# Mutating a helical minibinder against UPF0122 protein GXY10_01410

The starting design was a 65-residue minibinder, two helices preceded by a short loop, set against a largely helical target, UPF0122 protein GXY10_01410 from Bacillota.

Target sequence: MNKLDKLEISLLNDYYGSLLTVYQADLIRLYYDDDLSLSEIADIKNITRQAALDVINRGTLKLKEFESKLHLAVKSQSIRKEIQVLMASCDIETSKKLENILRIVDEL

Starting binder: MKRRRPSVSTLLIFRRAILDRILDLLERLAGSGDGSHELRELIEYLEEYRDYIDRKIEELEKEEA

Predicted starting complex, target first:
């Protein structure tokens, strides 16, 4: 397992979570976004800790696989960064228009 | 009752539509004032990203054929 932190998996779930089952995406959200322990997730879903871990691990592997083939997260983050840089160097009126565009970029 | 999951193709088509919207707004911004070199480079990057998505959709359609 290469170095993947909590924020990276959360980001991938934002971009690709709709390609997982609703159940997989939900457990990943509970674990990585909401910071619940496996025991807490197991209690909520009335499953074992190992069952919760298995679902999360399979979903996480799928998220990484999607990004390795599609690169949507890195490409969208690059657009976001470039717009933010441009906003810092333009006048206030243009910056406000770019800010509205940035909100649309976050729909990617 | 089960919720239908979108395919990879559906996800890509949706993102392509969003990119078209972003490009339209950036083109209008560049045309309504002095378009900076940096703004034009961003537009070119987004056009390349759109082409990338089109190629990925095409690849998936070939695999499904």
């Amino acid at each position: 397992m290469n170095k993947l932190d909590k924020l990276e998996i959360s980001l991938l779930n934002d971009y690709y979570g709709s390609l997982l089952t609703v159940y997989q995406a939900d457990l990943i959200r509970l674990y990585y976004d909401d910071d619940l322990s496996l025991s807490e997730i197991a209690d909520i879903k009335n499953i074992t800790r190992q069952a919760a871990l298995d679902v999360i691990n399979r979903g996480t592997l799928k998220l990484k696989e999607f990004e390795s083939k599609l690169h949507l997260a890195v490409k969208s983050q690059s657009i976001r960064k470039e717009i933010q840089v441009l906003m810092a160097s333009c006048d206030i009126e243009t910056s406000k228009k770019l800010e509205n565009i940035l909100r649309i970029v976050d729909e990617l | 009752m089960k919720r239908r999951r979108p395919s990879v193709s559906t996800l890509l088509i949706f993102r392509r539509a969003i990119l078209d919207r972003i490009l339209d707004l950036l083109e209008r911004l560049a045309g309504s004032g002095d378009g900076s070199h940096e703004l034009r480079e961003l537009i070119e990057y987004l056009e390349e990203y759109r082409d990338y998505i089109d190629r990925k959709i095409e690849e998936l359609e070939k695999e499904e054929a």

The binder's loop and the start of its first helix lay against the target's Tyr16, Leu19 and Leu70. The rest of that helix followed the target's C-terminal stretch, from Leu108 back to Thr94, while the second helix covered target residues from Leu70 to Glu82.

Structures and outcomes alike were computed rather than measured, with each effect inferred by comparing predicted complexes. Every candidate was built on the best design so far, the template, and judged against it.

## 1. L19I+L26N

In the binder's first helix, Leu19 rested against the target's Leu108, and Leu26 against its Ile101. With L19I+L26N, the predicted binding ranked far below the template's. No reliable placement emerged for the complex. Putting polar asparagine against a hydrocarbon surface is a plausible cause, but the branched isoleucine may have contributed too.

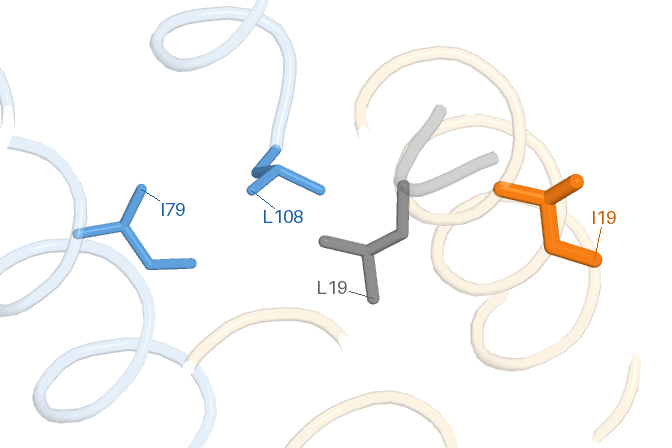
L19I laid onto the template's pose near target Ile79 and Leu108, with the old side chain gray, the new one orange and target residues blue. Here and below, any dashes link polar atoms that lie close in one sampled model; the discussion ignores those that don't recur across predictions.

## 2. S7M

Ser7, in the binder's loop, only grazed the target's Leu19. With S7M present, the modelled hold on the target stayed about the same. Methionine made equally marginal contact, so its extra length apparently found little to bury.

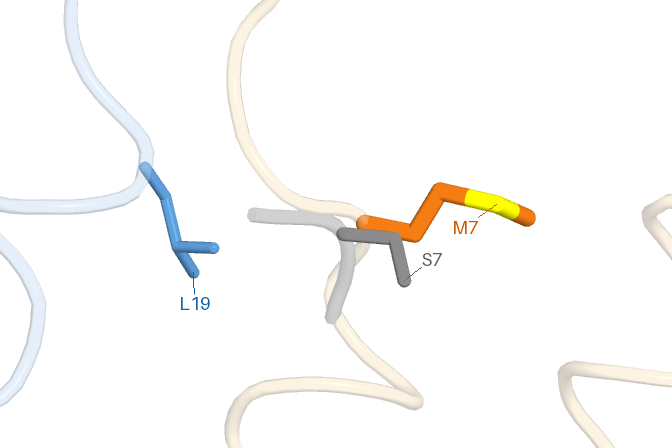
S7M beside target Leu19.

## 3. L39K

Leu39, in the binder's second helix, brushed the target's Leu86. The predicted effect of L39K on binding was unfavorable. Lysine made fuller contact with Leu86, and binder Tyr45 gained a hydrogen bond to the backbone of target Lys75. Bringing a charge up to a nonpolar patch may have cost more than these contacts returned.

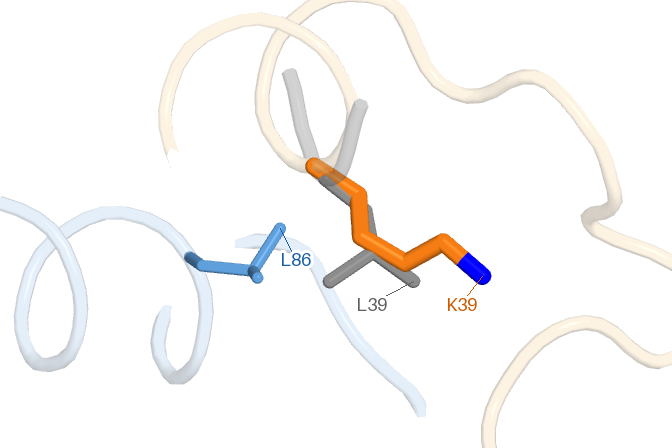
L39K beside target Leu86.

## 4. S32A

Binder Ser32, in the first helix, had no lasting contact with the target. S32A was expected to leave affinity essentially intact. Alanine also stayed clear. Elsewhere, binder Arg15 traded its hydrogen bond to the backbone of target Tyr15 for contact with target Leu72, at no evident net cost.

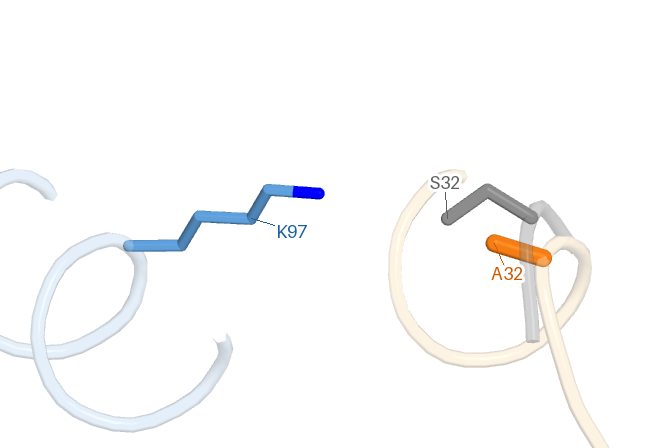
S32A with target Lys97.

## 5. L23I

Leu23, also in the binder's first helix, sat outside the interface. For L23I, the prediction was no real difference. Isoleucine did not engage the target either, as might be expected of a conservative swap at this site.

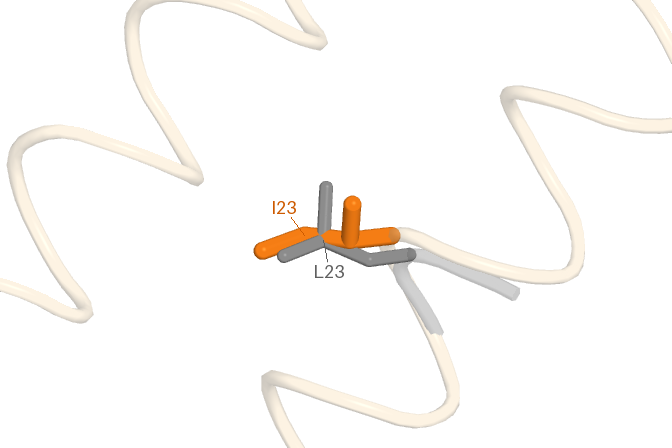
L23I, with no target residue close enough to draw.

## 6. L60Y

Leu60, late in the binder's second helix, made no consistent contact with the target. The L60Y form was predicted to perform better than the template. Tyrosine reached the target's Leu70, and its longer, flat side chain probably covered nonpolar surface that leucine could not. This candidate became the template.

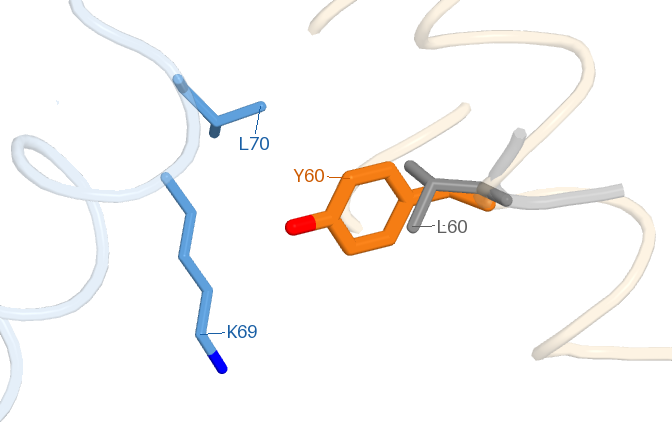
L60Y near target Lys69 and Leu70.

## 7. I18P+Y49R

Binder Ile18 touched the target's Ile104, Glu107 and Leu108. Binder Tyr49 lay against target Leu72, Lys75 and Ile79 and hydrogen-bonded to Ser76. With I18P+Y49R, the binder ranked below the template in predicted binding.

Pro18 lost Ile104, while Arg49 kept the Ser76 bond but lost Leu72. Proline tends to disturb a helix, and arginine put positive charge beside target Lys75, so either could have been responsible.

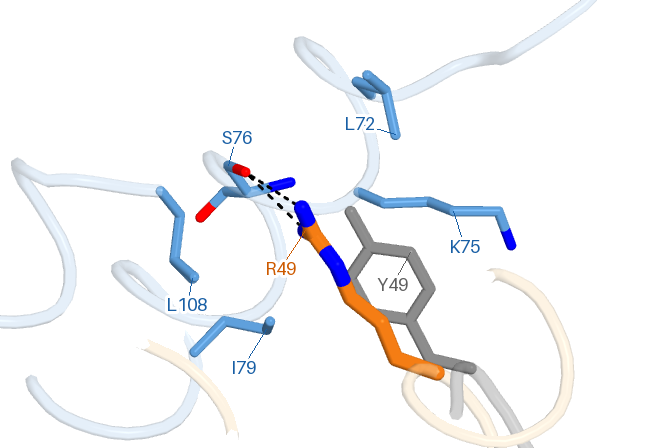
Y49R among target Leu72, Lys75, Ser76, Ile79 and Leu108.

## 8. L39W

Binder Leu39 still made only glancing contact with target Leu86. With L39W in place, the predicted grip was about unchanged. Tryptophan spread across the target's Leu86, Thr94 and Leu98, yet the added contact brought no clear gain. Taken with the lysine result, this suggested a site that accepts nonpolar bulk more readily than positive charge. Leucine was retained.

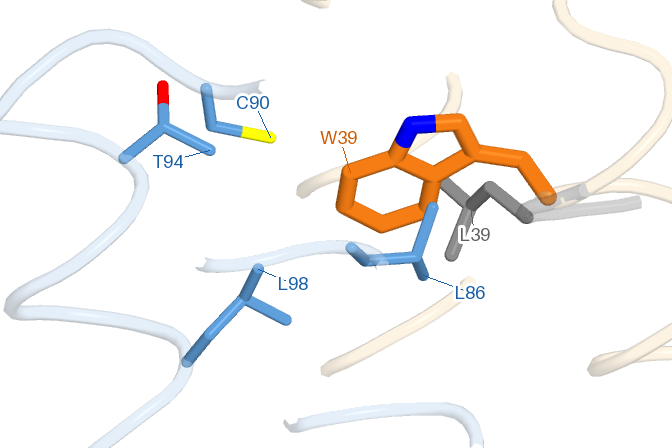
L39W near target Leu86, Cys90, Thr94 and Leu98.

## 9. L12Y+L46F

Binder Leu12 met the target's Leu72, and binder Leu46 its Ile79. The computed effect of L12Y+L46F on binding was strongly unfavorable.

Both rings kept those partners, with Tyr12 adding target Leu70 and Phe46 adding Ile83. However, binder Ile22 lost target Leu108, binder Tyr49 lost Leu72, and binder Arg15 switched hydrogen-bond partners. One or both rings may have been too bulky, displacing neighbors that already fitted.

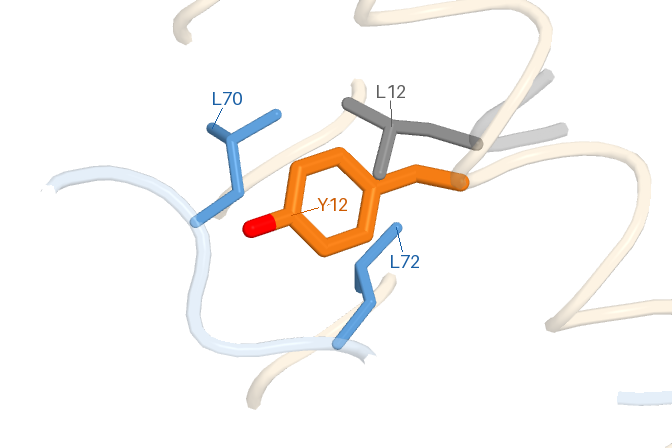
L12Y beside target Leu70 and Leu72.

## 10. I18T+R21K

Binder Ile18 contacted the target's Ile104, Glu107 and Leu108, while binder Arg21 leaned on Ile104 and formed a salt bridge with Glu107. I18T+R21K was expected to leave affinity about where it was. Thr18 kept only Leu108, and Lys21 kept Ile104 without the salt bridge. The lost contacts apparently contributed little.

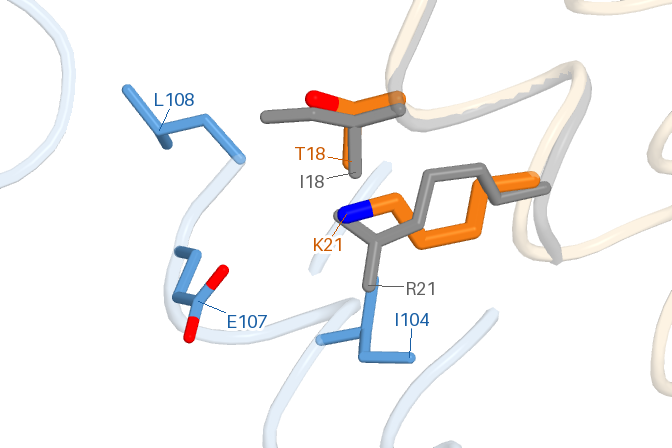
I18T+R21K opposite target Ile104, Glu107 and Leu108.

## 11. L42Y+Y45W

Binder Leu42 lightly touched the target's Ile79, Glu82, Ile83 and Leu86, and binder Tyr45 rested on Ile79. For L42Y+Y45W, the prediction was far worse binding. The binder could not be placed with any certainty, leaving no contacts to interpret. Enlarging side chains a helical turn apart may have crowded the target's helix, though neither mutation was tested alone.

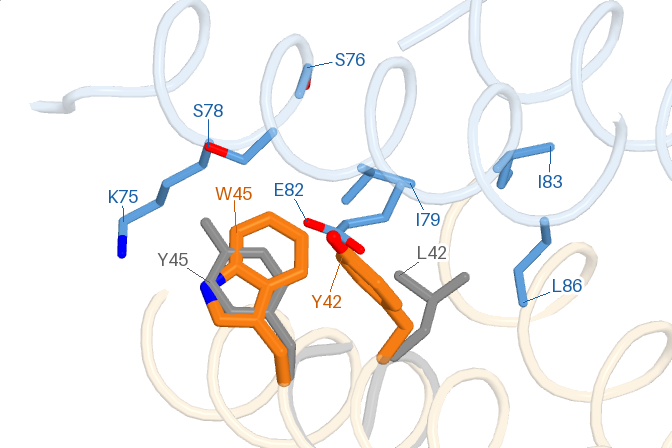
L42Y+Y45W laid onto the template's pose along the target helix bearing Lys75, Ile79, Glu82, Ile83 and Leu86.

## 12. L29V+Y45F

Binder Leu29 met the target's Thr94, Lys97 and Leu98, and binder Tyr45 its Ile79. The L29V+Y45F form was predicted to perform on a par with the template. The shorter valine retained only Lys97, while phenylalanine preserved the Ile79 contact. Neither leucine's full reach nor tyrosine's hydroxyl seemed essential.

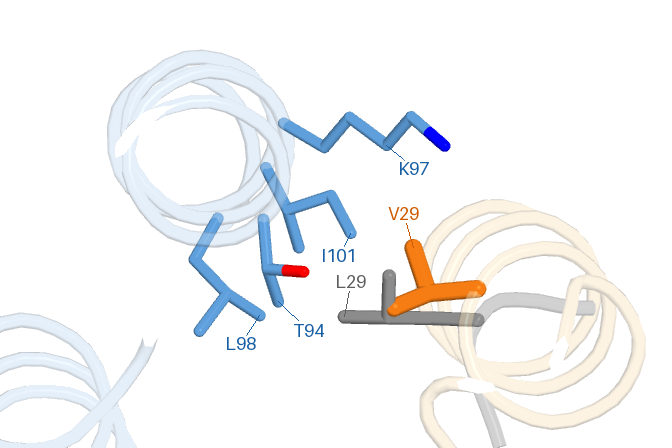
L29V facing target Thr94, Lys97, Leu98 and Ile101.

## 13. V8M+L11F

Early in the binder's first helix, Val8 touched the target's Leu19 and Leu70, and Leu11 touched that same Leu19. With V8M+L11F, predicted binding ranked far above the template's.

Both new residues kept the old partners. Met8 also reached target Phe66, and Phe11 engaged target Tyr16 and Leu72. Flexible methionine and a flat aromatic ring probably filled this hydrophobic patch more completely, although their shares could not be separated. Binder Tyr49 gained a hydrogen bond to the backbone of target Leu70, while binder Arg15 lost its bond to target Tyr15. This candidate became the template.

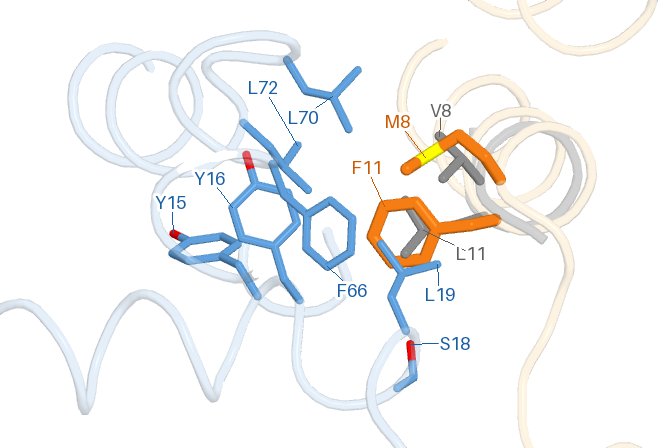
V8M+L11F with target residues including Tyr16, Leu19, Phe66, Leu70 and Leu72.

## 14. A17G+S32T

Neither Ala17 nor Ser32 of the binder's first helix made sustained contact with the target. With A17G+S32T present, the modelled hold was much the same. Both replacements stayed off the interface, and glycine's usual cost to a helix was not evident in the outcome.

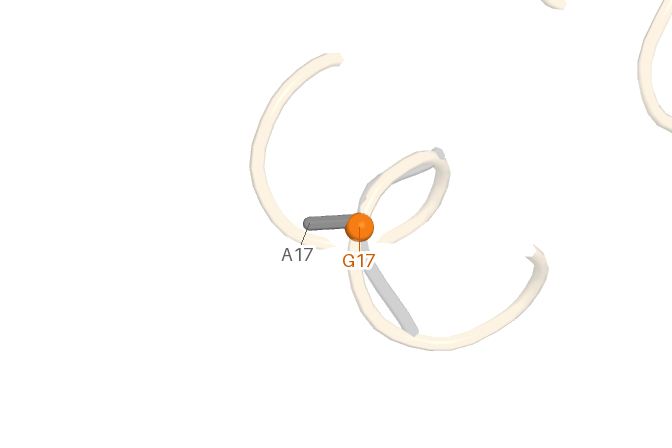
A17G, with no target residue within drawing range.

## 15. Y45F+Y52F

Binder Tyr45 now lay against the target's Lys75, Ser78 and Ile79. Binder Tyr52 touched target Leu70 and His71 and hydrogen-bonded to the backbone of Lys69. The predicted effect of Y45F+Y52F on binding was neutral. Both phenylalanines preserved the packing, and the Lys69 bond disappeared, suggesting that the rings mattered more than their hydroxyls.

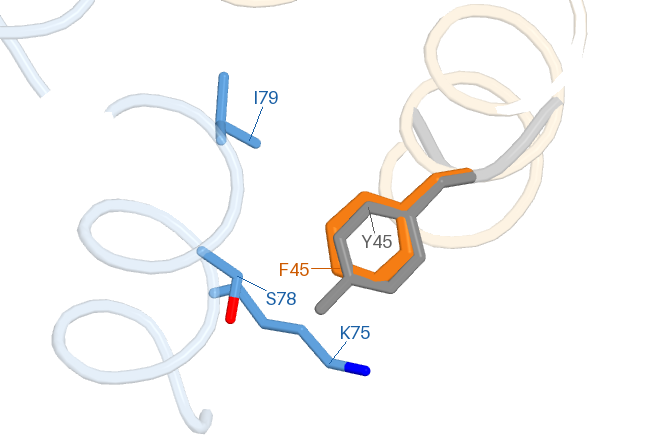
Y45F against target Lys75, Ser78 and Ile79.

## 16. R4D+R28G

Arg4 in the binder's loop and Arg28 in its first helix had no persistent partners on the target. R4D+R28G was expected to leave affinity largely intact. Neither replacement engaged the target, though binder Leu29 lost touch with target Thr94. These positive charges seemed dispensable.

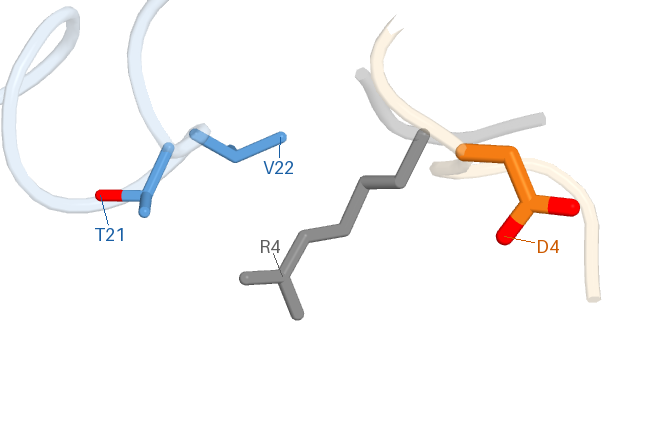
R4D near target Thr21 and Val22.

## The final design and what the target wants

The best design was candidate 13, carrying V8M+L11F+L60Y, and it was predicted to bind far better than the start.

Final binder: MKRRRPSMSTFLIFRRAILDRILDLLERLAGSGDGSHELRELIEYLEEYRDYIDRKIEEYEKEEA

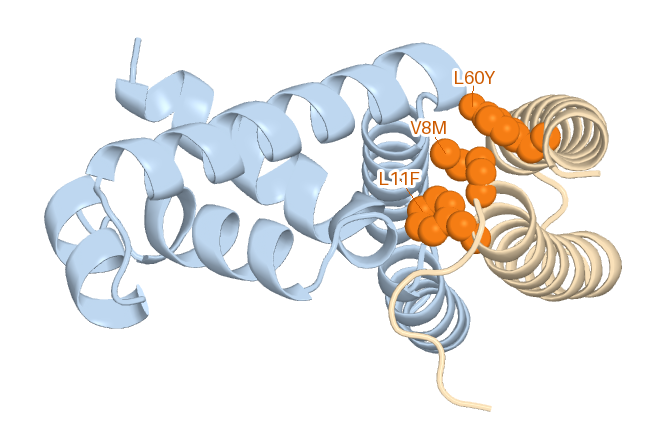
The final complex, with the target pale blue, the binder pale orange and side chains that differ from the start as orange spheres.

The predictions favored fuller hydrophobic coverage of the target's Tyr16, Leu19, Phe66, Leu70 and Leu72, supplied by binder Met8 and Phe11 together. They also favored tyrosine at binder position 60, although its contact with target Leu70 was no longer evident in the final model.

Elsewhere they favored keeping the existing fit. Aliphatic side chains at binder positions 19, 22, 25 and 26 lined the target's C-terminal stretch, and leucines at 12, 42 and 46 met its Leu70 or Ile79. Aromatic rings suited binder positions 45, 49 and 52, with the hydroxyls at 45 and 52 apparently optional. Binder positions 18, 21 and 29 tolerated smaller side chains.

The predictions argued against lysine at binder position 39 and, with the caveat that these were tested only in pairs, against larger rings at 12 and 46 or at 42 and 45, isoleucine at 19 with asparagine at 26, and proline at 18 with arginine at 49. Extra contact alone did not ensure a predicted gain, since added bulk seemed to pay only around the target's Leu19 and Leu70 patch, and only where there was room for it.